# Binding beside a tryptophan: a nanobody against a TseB-like domain

W76 is the landmark of this site: a broad, mostly greasy tryptophan on a helix of the target. The target is the cell wall elongation regulator TseB-like domain-containing protein from Dellaglioa. The same helix offers K68, N69, L72 and T73, and beside it runs a strand holding K83, I84, L85, N86 and I87. Every structure and every outcome below is computed, not measured, so each effect on binding is a prediction.

The binder is a nanobody, a single antibody domain that reaches its target through three loops, CDR1 to CDR3. Residues are numbered sequentially along each chain as shown.

Target sequence: MVTAEKEAVTIAKKYANLDKESEFYRYNRDATYFTVAGTTKANKKIYVIVAQKGGKVKVLTQANGKSKNDILTYIWDKKSPSKILNIGLGIYNDVPAWEVSYLNKKKELSYETIQFSDGKVLKSVENI

Starting nanobody: EVQLAESGGGLVEPGGSLRLSCAASGRIDRIAFVGWGRQAPGKQRELVATIEDDGRQNYVDSVKGRFTISRDNAKNTVYLQMNSLKPEDTAVYYCNAIIALTANSYYASWGQGTQVTVSS

Structure prediction before any mutation:
């Protein structure tokens, strides 16, 4: 049972005008965020980022930045991972960012933090 | 698990056409997107084209207007139609799929590759 997912969806519907949820992401670096992807009643595609501490909400229009598939394509093209363990959307140094945890070619735990708005790499860590 | 089988490579003259096929089997409901890459002798593999589950297509600049990626869902097959072929298109072409394991974890499945040779 994913209680954090249910709470994030409830918060997104109450405070961010979410109508129908479609995907749920967990971001877990310096802080923890839960993100709900979905649409408003007007069919606008949004992400709702919910901070674990304090419950603060940030709403993004999906069209204003990189999609999950853009990030997956980048990672496979540039990092050639053996596996992607998680992809999540959260806040890194006050900006929205995708975080990918993956096993690199040597099967070492690695992370890539990528700015939502333009795909700039904000942090890259390989080997744990 | 997902299996990918490529076909359609061969030898063609400059200006000719080929159609590559990538047939998917197994847990195809888990495929997030499919693409084609290629590797020329002595070069690194490069992305060529992708098609997402919602039909959105992407191409690298060198093939725009000449190559078309498409999908036949009834056959679980993705095609790469290559027109106006040039000697620099000579490469081994690989199909790949990005496949969900769980909600947010993924792996790549690759075909064995099919040779395309454009002889001048």
């Amino acid at each position: 049972m994913v209680t954090a997912e249910k709470e994030a969806v409830t918060i997104a519907k109450k405070y961010a005008n979410l109508d129908k949820e479609s995907e749920f992401y967990r971001y877990n670096r310096d802080a923890t965020y839960f993100t709900v992807a979905g649409t408003t009643k007007a069919n606008k595609k949004i992400y709702v980022i919910v901070a674990q501490k304090g419950g603060k909400v940030k709403v993004l229009t999906q069209a204003n930045g990189k999609s999950k598939n853009d990030i997956l394509t980048y990672i496979w093209d540039k990092k050639s991972p053996s596996k992607i363990l998680n992809i999540g959307l959260g806040i890194y140094n006050d900006v929205p960012a995708w975080e990918v945890s993956y096993l690199n070619k040597k099967k070492e735990l690695s992370y890539e933090t990528i700015q939502f708005s333009d795909g700039k790499v904000l942090k890259s860590v390989e080997n744990i | 698990e997902v299996q990918l089988a490529e076909s359609g490579g061969g030898l063609v003259e400059p200006g000719g056409s080929l159609r590559l096929s990538c047939a998917a089997s197994g847990r195809i409901d888990r495929i997030a997107f499919v693409g084609w890459g290629r590797q020329a002798p002595g070069k690194q593999r490069e992305l060529v084209a992708t098609i997402e589950d919602d039909g959105r297509q992407n191409y690298v600049d060198s093939v725009k207007g000449r190559f078309t990626i498409s999908r036949d869902n009834a056959k679980n097959t993705v095609y790469l139609q290559m027109n106006s072929l040039k000697p620099e298109d000579t490469a081994v072409y690989y199909c790949n799929a990005i496949i969900a394991l769980t909600a947010n974890s993924y792996y790549a499945s690759w075909g064995q590759g099919t040779q395309v040779t454009v002889s001048s």

In the starting model, binder F33 in CDR1 rests against target N69, L72 and T73. Binder E52 in CDR2 hydrogen-bonds to N69. The rest is CDR3: I98, Y106 and A108 meet W76, L101 meets K83, S105 meets L85, and N104 and Y106 pair backbone to backbone with I87 and I84. Each trial changes the parent sequence, meaning the best design so far.

## Trial 1: R to L at position 56, N to Q at position 104, S to T at position 105

What follows from one change in CDR2 and two neighbouring changes in CDR3?

Result: the trio ranks worse in the computed comparison, and the parent sequence stays. In the parent, N104 uses its side chain to hydrogen-bond to the backbone of target F24 and also touches N86, S105 lies on L85, and R56 only grazes S67. The model cannot place the variant reliably, so its new contacts are unknown. Q and T are each slightly larger than the residues they replace, which may disturb a close fit.

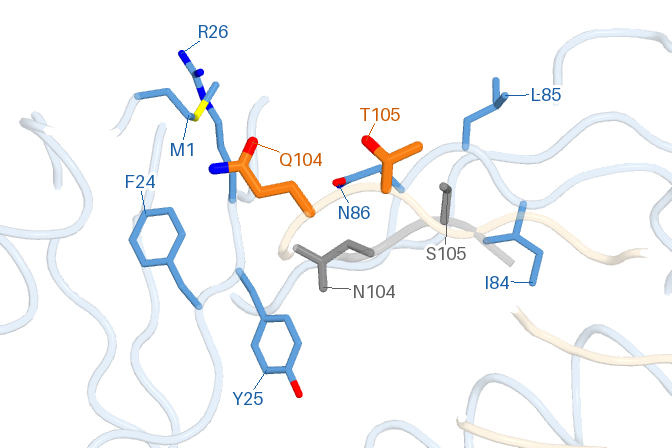
Close-up of N to Q at position 104 and S to T at position 105, with the old side chains gray, the new ones orange and target residues including F24, L85 and N86 blue. Only one of the repeated predictions is pictured each time, with dashes for its possible hydrogen bonds; only those that persist from model to model count as bonds in the text.

## Trial 2: F to H at position 33, S to D at position 105

Can CDR1 take a smaller, more polar ring while CDR3 takes an acid?

Result: the pair is much less likely to bind, by the model, and is not kept. F33 had covered N69, L72 and T73 on the target helix, and S105 had touched L85. No trustworthy placement exists for H33 or D105. Both changes bring polarity to spots facing greasy L72 and L85, a likely but unseparated cause.

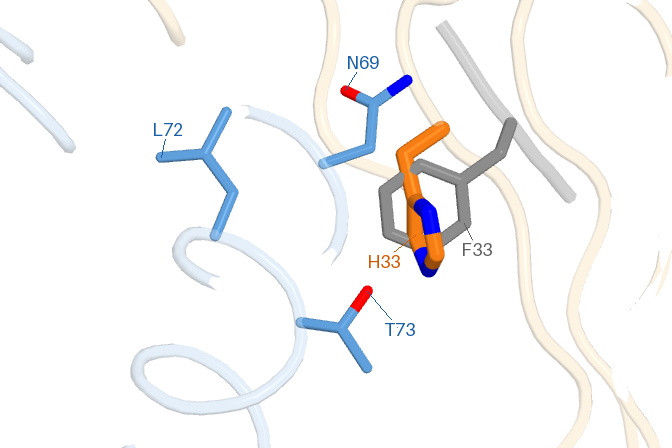
Close-up of F to H at position 33, with target residues N69, L72 and T73.

## Trial 3: F to Y at position 33, Y to E at position 106, Y to D at position 107

What if CDR1 gains a hydroxyl and two CDR3 tyrosines become acids?

Result: these changes are predicted to destabilize the complex strongly, so the parent sequence stands. Y106 had bonded to K68 and lain against L72, W76 and I84, while Y107 made only marginal contact with W76 and S82. The variant's own pose is unreliable. An acid at 106 could still attract K68, but it lacks the aromatic surface for the greasy neighbours, which may matter more.

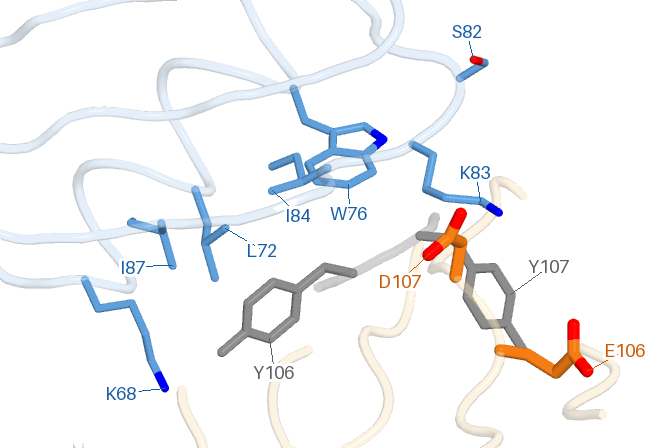
Close-up of Y to E at position 106 and Y to D at position 107, the variant laid onto the earlier design's pose, with target residues including K68, L72, W76 and I84.

## Trial 4: S to Y at position 105, Y to W at position 107

Do larger aromatic rings suit the CDR3 stretch that runs beside the target strand?

Result: predicted binding is reduced, and neither change is carried forward. The old S105 rested on L85, and Y107 lay at the edge of W76 and S82. Where the new rings would go is not confidently modelled. Tyrosine is far bulkier than serine, so crowding at 105 is a reasonable guess.

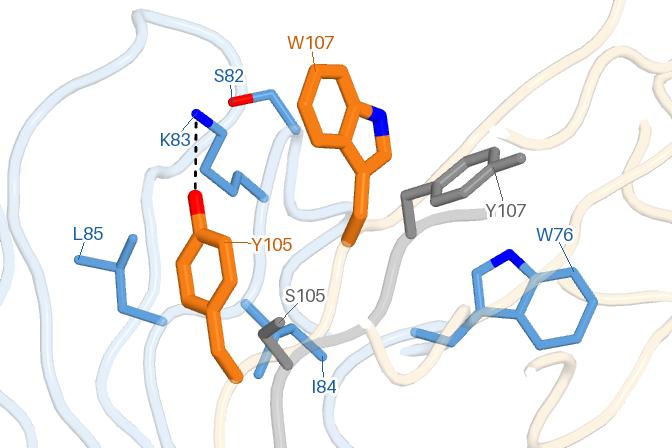
Close-up of S to Y at position 105 and Y to W at position 107, with target residues including W76, S82 and L85.

## Trial 5: R to G at position 56, S to R at position 105, A to M at position 108

How does the interface respond when CDR2 loses a long side chain and CDR3 gains two?

Result: the variant ranks worse by the model, leaving the parent sequence in place. R56 had little contact to lose, S105 touched L85, and A108 sat against W76. The model offers no dependable pose to compare. The two CDR3 replacements are much larger than serine and alanine, and may not fit where small residues did.

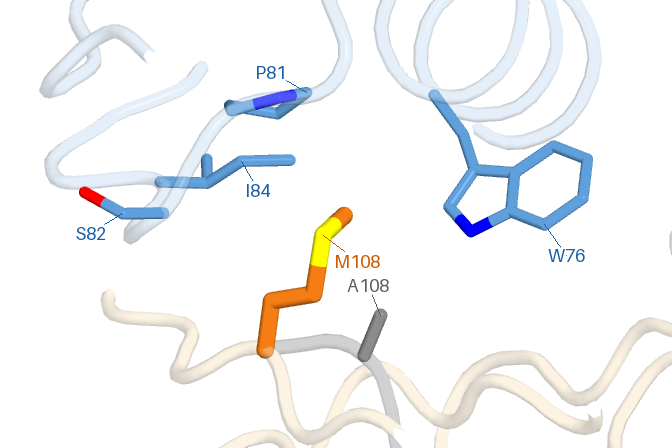
Close-up of A to M at position 108, with target residues W76, P81, S82 and I84.

## Trial 6: E to Y at position 52, I to L at position 98, A to P at position 103

What does a CDR2 aromatic do alongside a reshaped leucine and a proline in CDR3?

Result: the modelled interface improves greatly, and all three changes join the parent sequence. E52 gives up its hydrogen bond to N69, while Y52 lies on T73. L98 keeps W76 and adds I84, and P103 makes a backbone hydrogen bond to K68. The whole pose shifts: F33 and L47 now reach W76 and N58 bonds to D77, though F33 leaves N69, L101 leaves K83 and N104 leaves N86. Tyrosine's broad ring may suit the helix better than a charged side chain, but the three changes cannot be ranked among themselves.

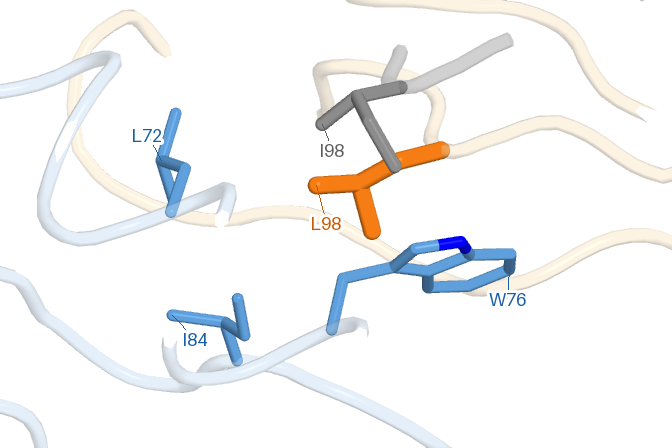
Close-up of I to L at position 98, with target residues L72, W76 and I84.

## Trial 7: R to G at position 56, A to E at position 108

With the pose shifted, what happens if CDR2 loses its arginine and CDR3 gains an acid?

Result: the complex is predicted to be strongly destabilized, and the parent sequence is unchanged. R56 now forms a salt bridge with target D70. A108 touches W76 and S82 and pairs with S82 through the backbone. The variant has no reliable pose, but glycine certainly cannot supply the positive charge that D70 had as a partner.

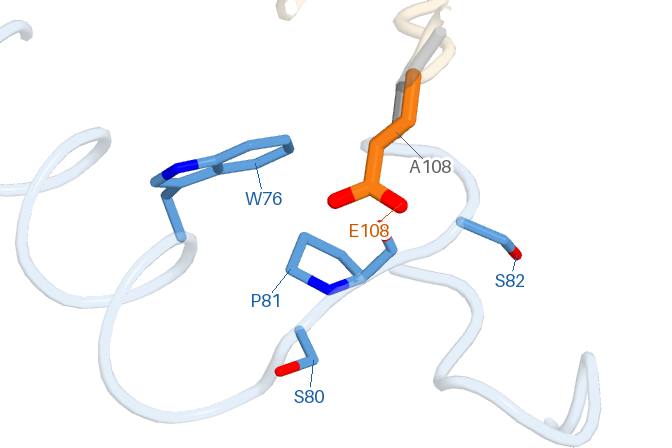
Close-up of A to E at position 108, the variant laid onto the earlier design's pose, with target residues W76, S80, P81 and S82.

## Trial 8: T to M at position 50, S to I at position 105, A to S at position 108

Does more greasy surface at 50 and 105 combine well with a small polar residue at 108?

Result: much less likely to bind, by the model, so none of it is kept. M50 does gain contact with W76, and N96 gains a hydrogen bond to it. Yet I105 only skims K83, I84 and L85, S108 keeps its backbone pairing with S82 but loses its side-chain contacts, and L98 lets go of I84. Isoleucine's bulk may sit poorly at 105, though these mixed contacts do not explain so large a drop.

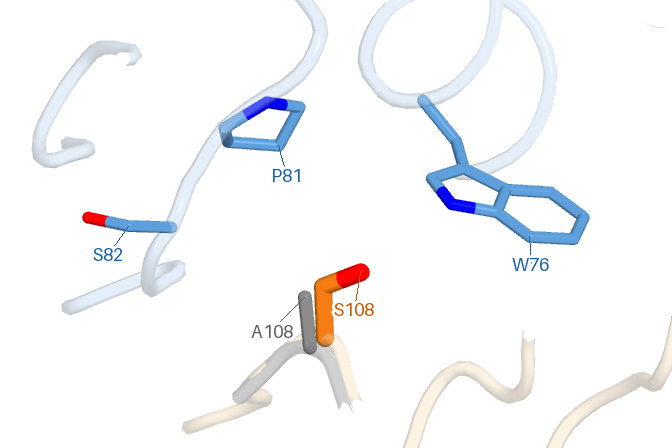
Close-up of A to S at position 108, with target residues W76, P81 and S82.

## Trial 9: R to H at position 56, P to N at position 103, N to W at position 104

Can histidine stand in for arginine while CDR3 trades proline for asparagine and asparagine for tryptophan?

Result: the trio ranks far worse in the model, and the parent sequence remains. H56 has no steady contact, so the salt bridge with D70 is gone. N103 loses the backbone bond to K68. W104 keeps its backbone pairing with I87 and touches N86, and Y52 gains N69 and a bond to T73, but N58 loses D77 and A108 loses contact with S82. Histidine is shorter and usually uncharged, a plausible reason for the lost salt bridge.

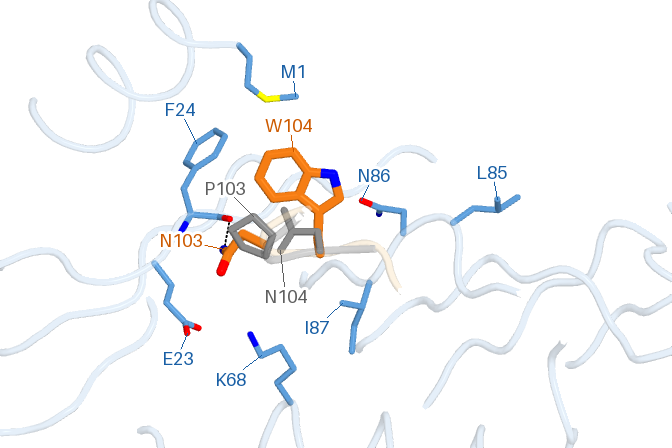
Close-up of P to N at position 103 and N to W at position 104, with target residues including F24, K68, N86 and I87.

## Trial 10: Y to R at position 52, Y to T at position 107

Is a positive charge in CDR2 a fair exchange for an aromatic ring?

Result: predicted binding is reduced sharply, and Y52 stays. R52 finds a salt bridge with D70 and touches N69, but it gives up T73, and N58 loses its bond to D77. Position 107 grazes S82 and K83 both before and after. The added charge pair apparently does not repay the lost aromatic contact.

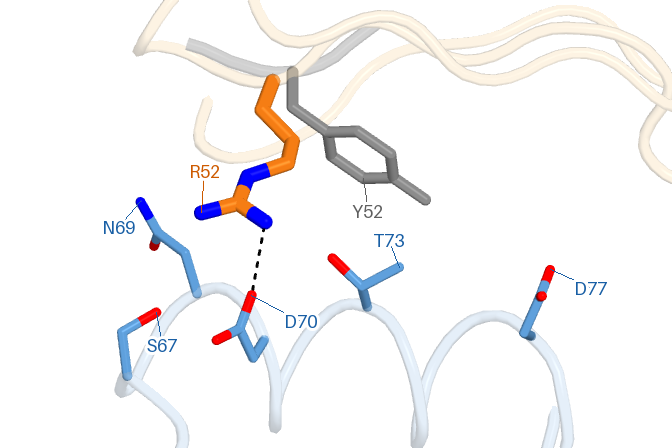
Close-up of Y to R at position 52, with target residues S67, N69, D70, T73 and D77.

## Trial 11: Q to I at position 57, T to G at position 102

Can two positions that do not touch the target still matter?

Result: the pair ranks better in the computed comparison, and both changes are carried forward. Neither position has a steady target contact before or after. Elsewhere L101 regains K83 and N104 bonds to K68, while N58 loses D77. Glycine may let CDR3 settle differently, but the contacts do not settle the cause.

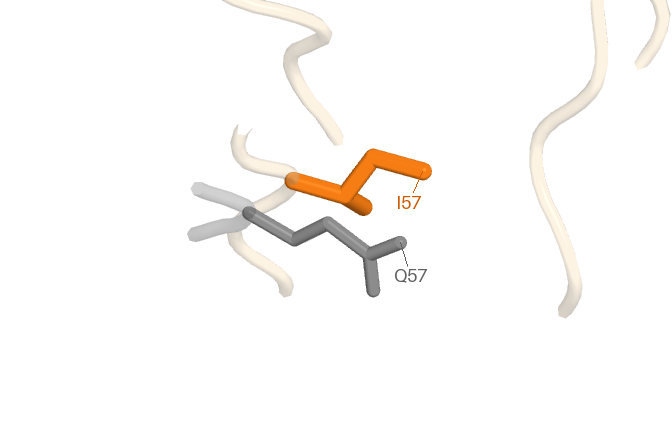
Close-up of Q to I at position 57, where no target residue is close enough to be drawn.

## Trial 12: A to R at position 32, V to M at position 34, D to N at position 53

What do two CDR1 changes and the loss of an acid in CDR2 bring about?

Result: the complex is predicted to be stabilized further, and the parent sequence takes on all three. R32 and M34 make no steady contact, and N53 just brushes N69, as D53 did. Y52 gains contact with D77, while L98 loses I84. Removing one negative charge and adding a positive one could suit a helix that carries D70 and D77, though no direct contact proves it.

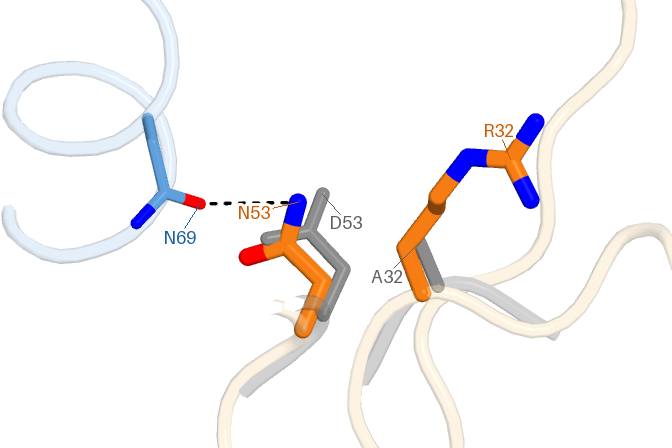
Close-up of A to R at position 32 and D to N at position 53, with target residue N69.

## Trial 13: I to T at position 28, F to M at position 33, I to V at position 99

Can a flexible greasy side chain replace phenylalanine in CDR1?

Result: this version is less likely to bind, by the model, and the parent sequence holds. F33 had spanned L72, T73 and W76, whereas M33 keeps only W76. Positions 28 and 99 touch nothing steadily. Y52 swaps its contact and bond with D77 for a bond to T73, while L47 gains D77 and W110 gains W76. Methionine lacks a flat aromatic face, which may be why coverage shrinks.

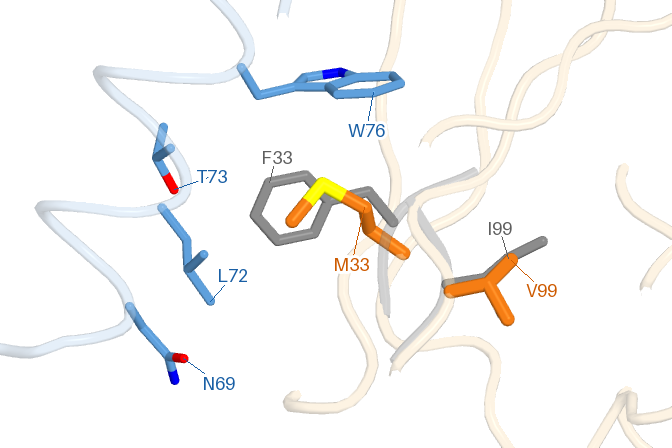
Close-up of F to M at position 33 and I to V at position 99, with target residues N69, L72, T73 and W76.

## Trial 14: F to I at position 33, Y to Q at position 52, A to P at position 108

What if both aromatics facing the helix go and a proline enters late CDR3?

Result: the modelled interface deteriorates badly, and nothing is kept. I33 holds L72 and W76 but loses T73. Q52 moves to N69, leaving T73 and D77. P108 still meets W76 but loses S82 and the backbone pairing there. Bonds from T50 to W76, D54 to N69 and P103 to K68 also vanish, despite new contacts from L47, N104 and Y106. Proline has no backbone N-H to offer, which may account for the lost pairing.

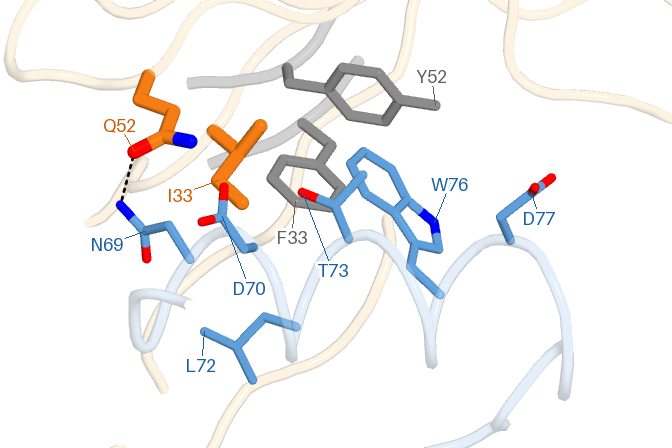
Close-up of F to I at position 33 and Y to Q at position 52, with target residues including L72, T73, W76 and D77.

## Trial 15: F to D at position 33, Y to F at position 106

How do an acid in CDR1 and the loss of one hydroxyl in CDR3 fare together?

Result: the pair is much less likely to bind, by the model, so the parent sequence stays. F33 had covered L72, T73 and W76. Y106 had touched L72 and I84 and paired with I84 through the backbone. No dependable pose shows what replaces these. A charge facing L72 and W76 is the likelier problem, but the trial does not isolate it.

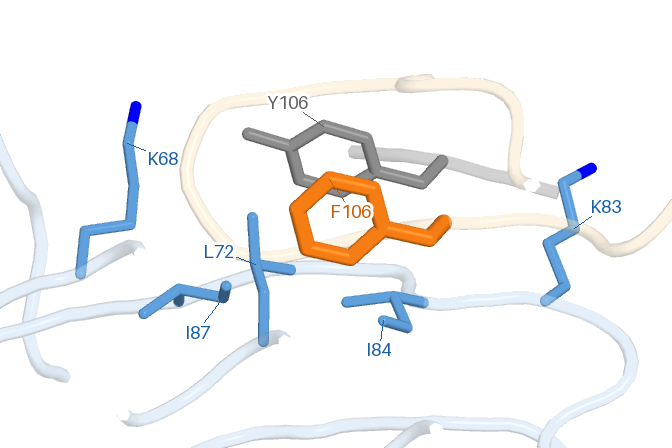
Close-up of Y to F at position 106, the variant laid onto the earlier design's pose, with target residues including K68, L72 and I84.

## Trial 16: F to L at position 33, Y to R at position 52, R to L at position 56

Can the CDR2 arginine effectively move from 56 to 52 while CDR1 turns to leucine?

Result: the variant ranks far worse by the model, and none of the changes is adopted. R52 does make a salt bridge with D70, replacing the one from R56, but Y52's contacts with T73 and D77 are lost, as is R56's bond to T73. L33 keeps only W76, and T50 and D54 lose their bonds to W76 and N69. L98 gains L72. Relocating the charge seems to cost the aromatic contact without adding a second charge pair.

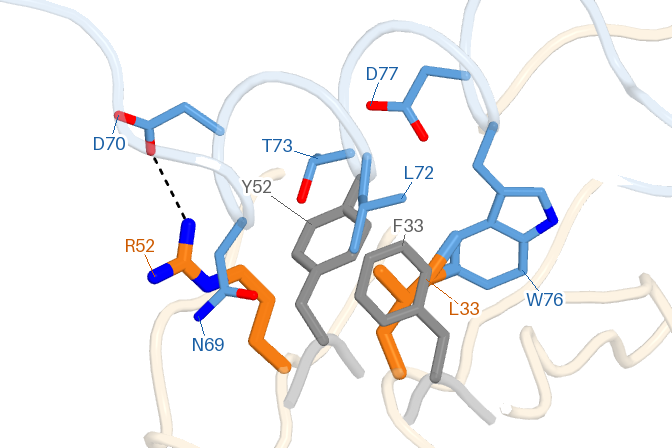
Close-up of F to L at position 33 and Y to R at position 52, with target residues including D70, L72, T73, W76 and D77.

## Trial 17: N to T at position 53, S to R at position 105, Y to L at position 106

What becomes of CDR3 when serine turns into arginine and its tyrosine neighbour into leucine?

Result: strong destabilization is predicted, and the parent sequence is retained. S105 had rested on L85, Y106 on L72 and I84, and N53 only near N69. The model cannot settle the variant's pose. Leucine is greasy but has no aromatic ring, so it may not replace tyrosine's coverage; the share due to each change is unknown.

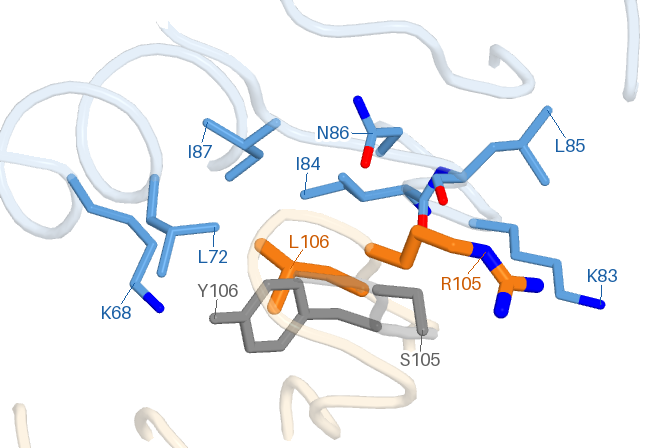
Close-up of S to R at position 105 and Y to L at position 106, the variant laid onto the earlier design's pose, with target residues including L72, K83, I84 and L85.

## The overall best

Which sequence comes out ahead? It is the parent sequence formed in trial 12, which carries the changes from trials 6, 11 and 12 and ranks far better than the start in the model.

Final nanobody: EVQLAESGGGLVEPGGSLRLSCAASGRIDRIRFMGWGRQAPGKQRELVATIYNDGRINYVDSVKGRFTISRDNAKNTVYLQMNSLKPEDTAVYYCNALIALGPNSYYASWGQGTQVTVSS

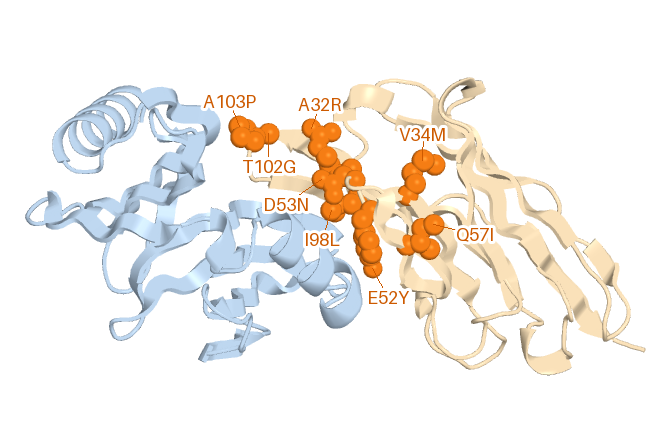
The whole final complex, with the target pale blue, the binder pale orange and the side chains that differ from the start shown as orange spheres.

## What does this target want from a binder?

The predictions favor aromatic cover over the helix. F33 spans L72, T73 and W76, and all six replacements tried there, polar, charged or greasy, sit in losing variants. Y52 meets T73 and D77; arginine and glutamine in its place both accompany large predicted losses, even when arginine finds D70. Y106 covers L72 and I84, and no substitute tried there ranks well.

They also favor a positive charge at 56, where R56 pairs with D70. Leucine, glycine and histidine all appear in losing variants.

Along the strand, small and exact seems to beat large. S105 lies on L85 and A108 beside W76 and S82, and every replacement at either position ranks worse. N104 is best left alone: its side chain bonds to the backbone of F24, and its own backbone pairs with I87. L98 against W76 and P103 bonding to K68 arrived together with Y52, so their separate worth is unknown.

What to avoid, then, is acid at 33, 106 or 108, bulk at 105, and trading Y52 for charge. The doubt is shared by all of these lessons: every trial combined changes, so each position's role is inferred from repeated patterns, not from a change tested alone.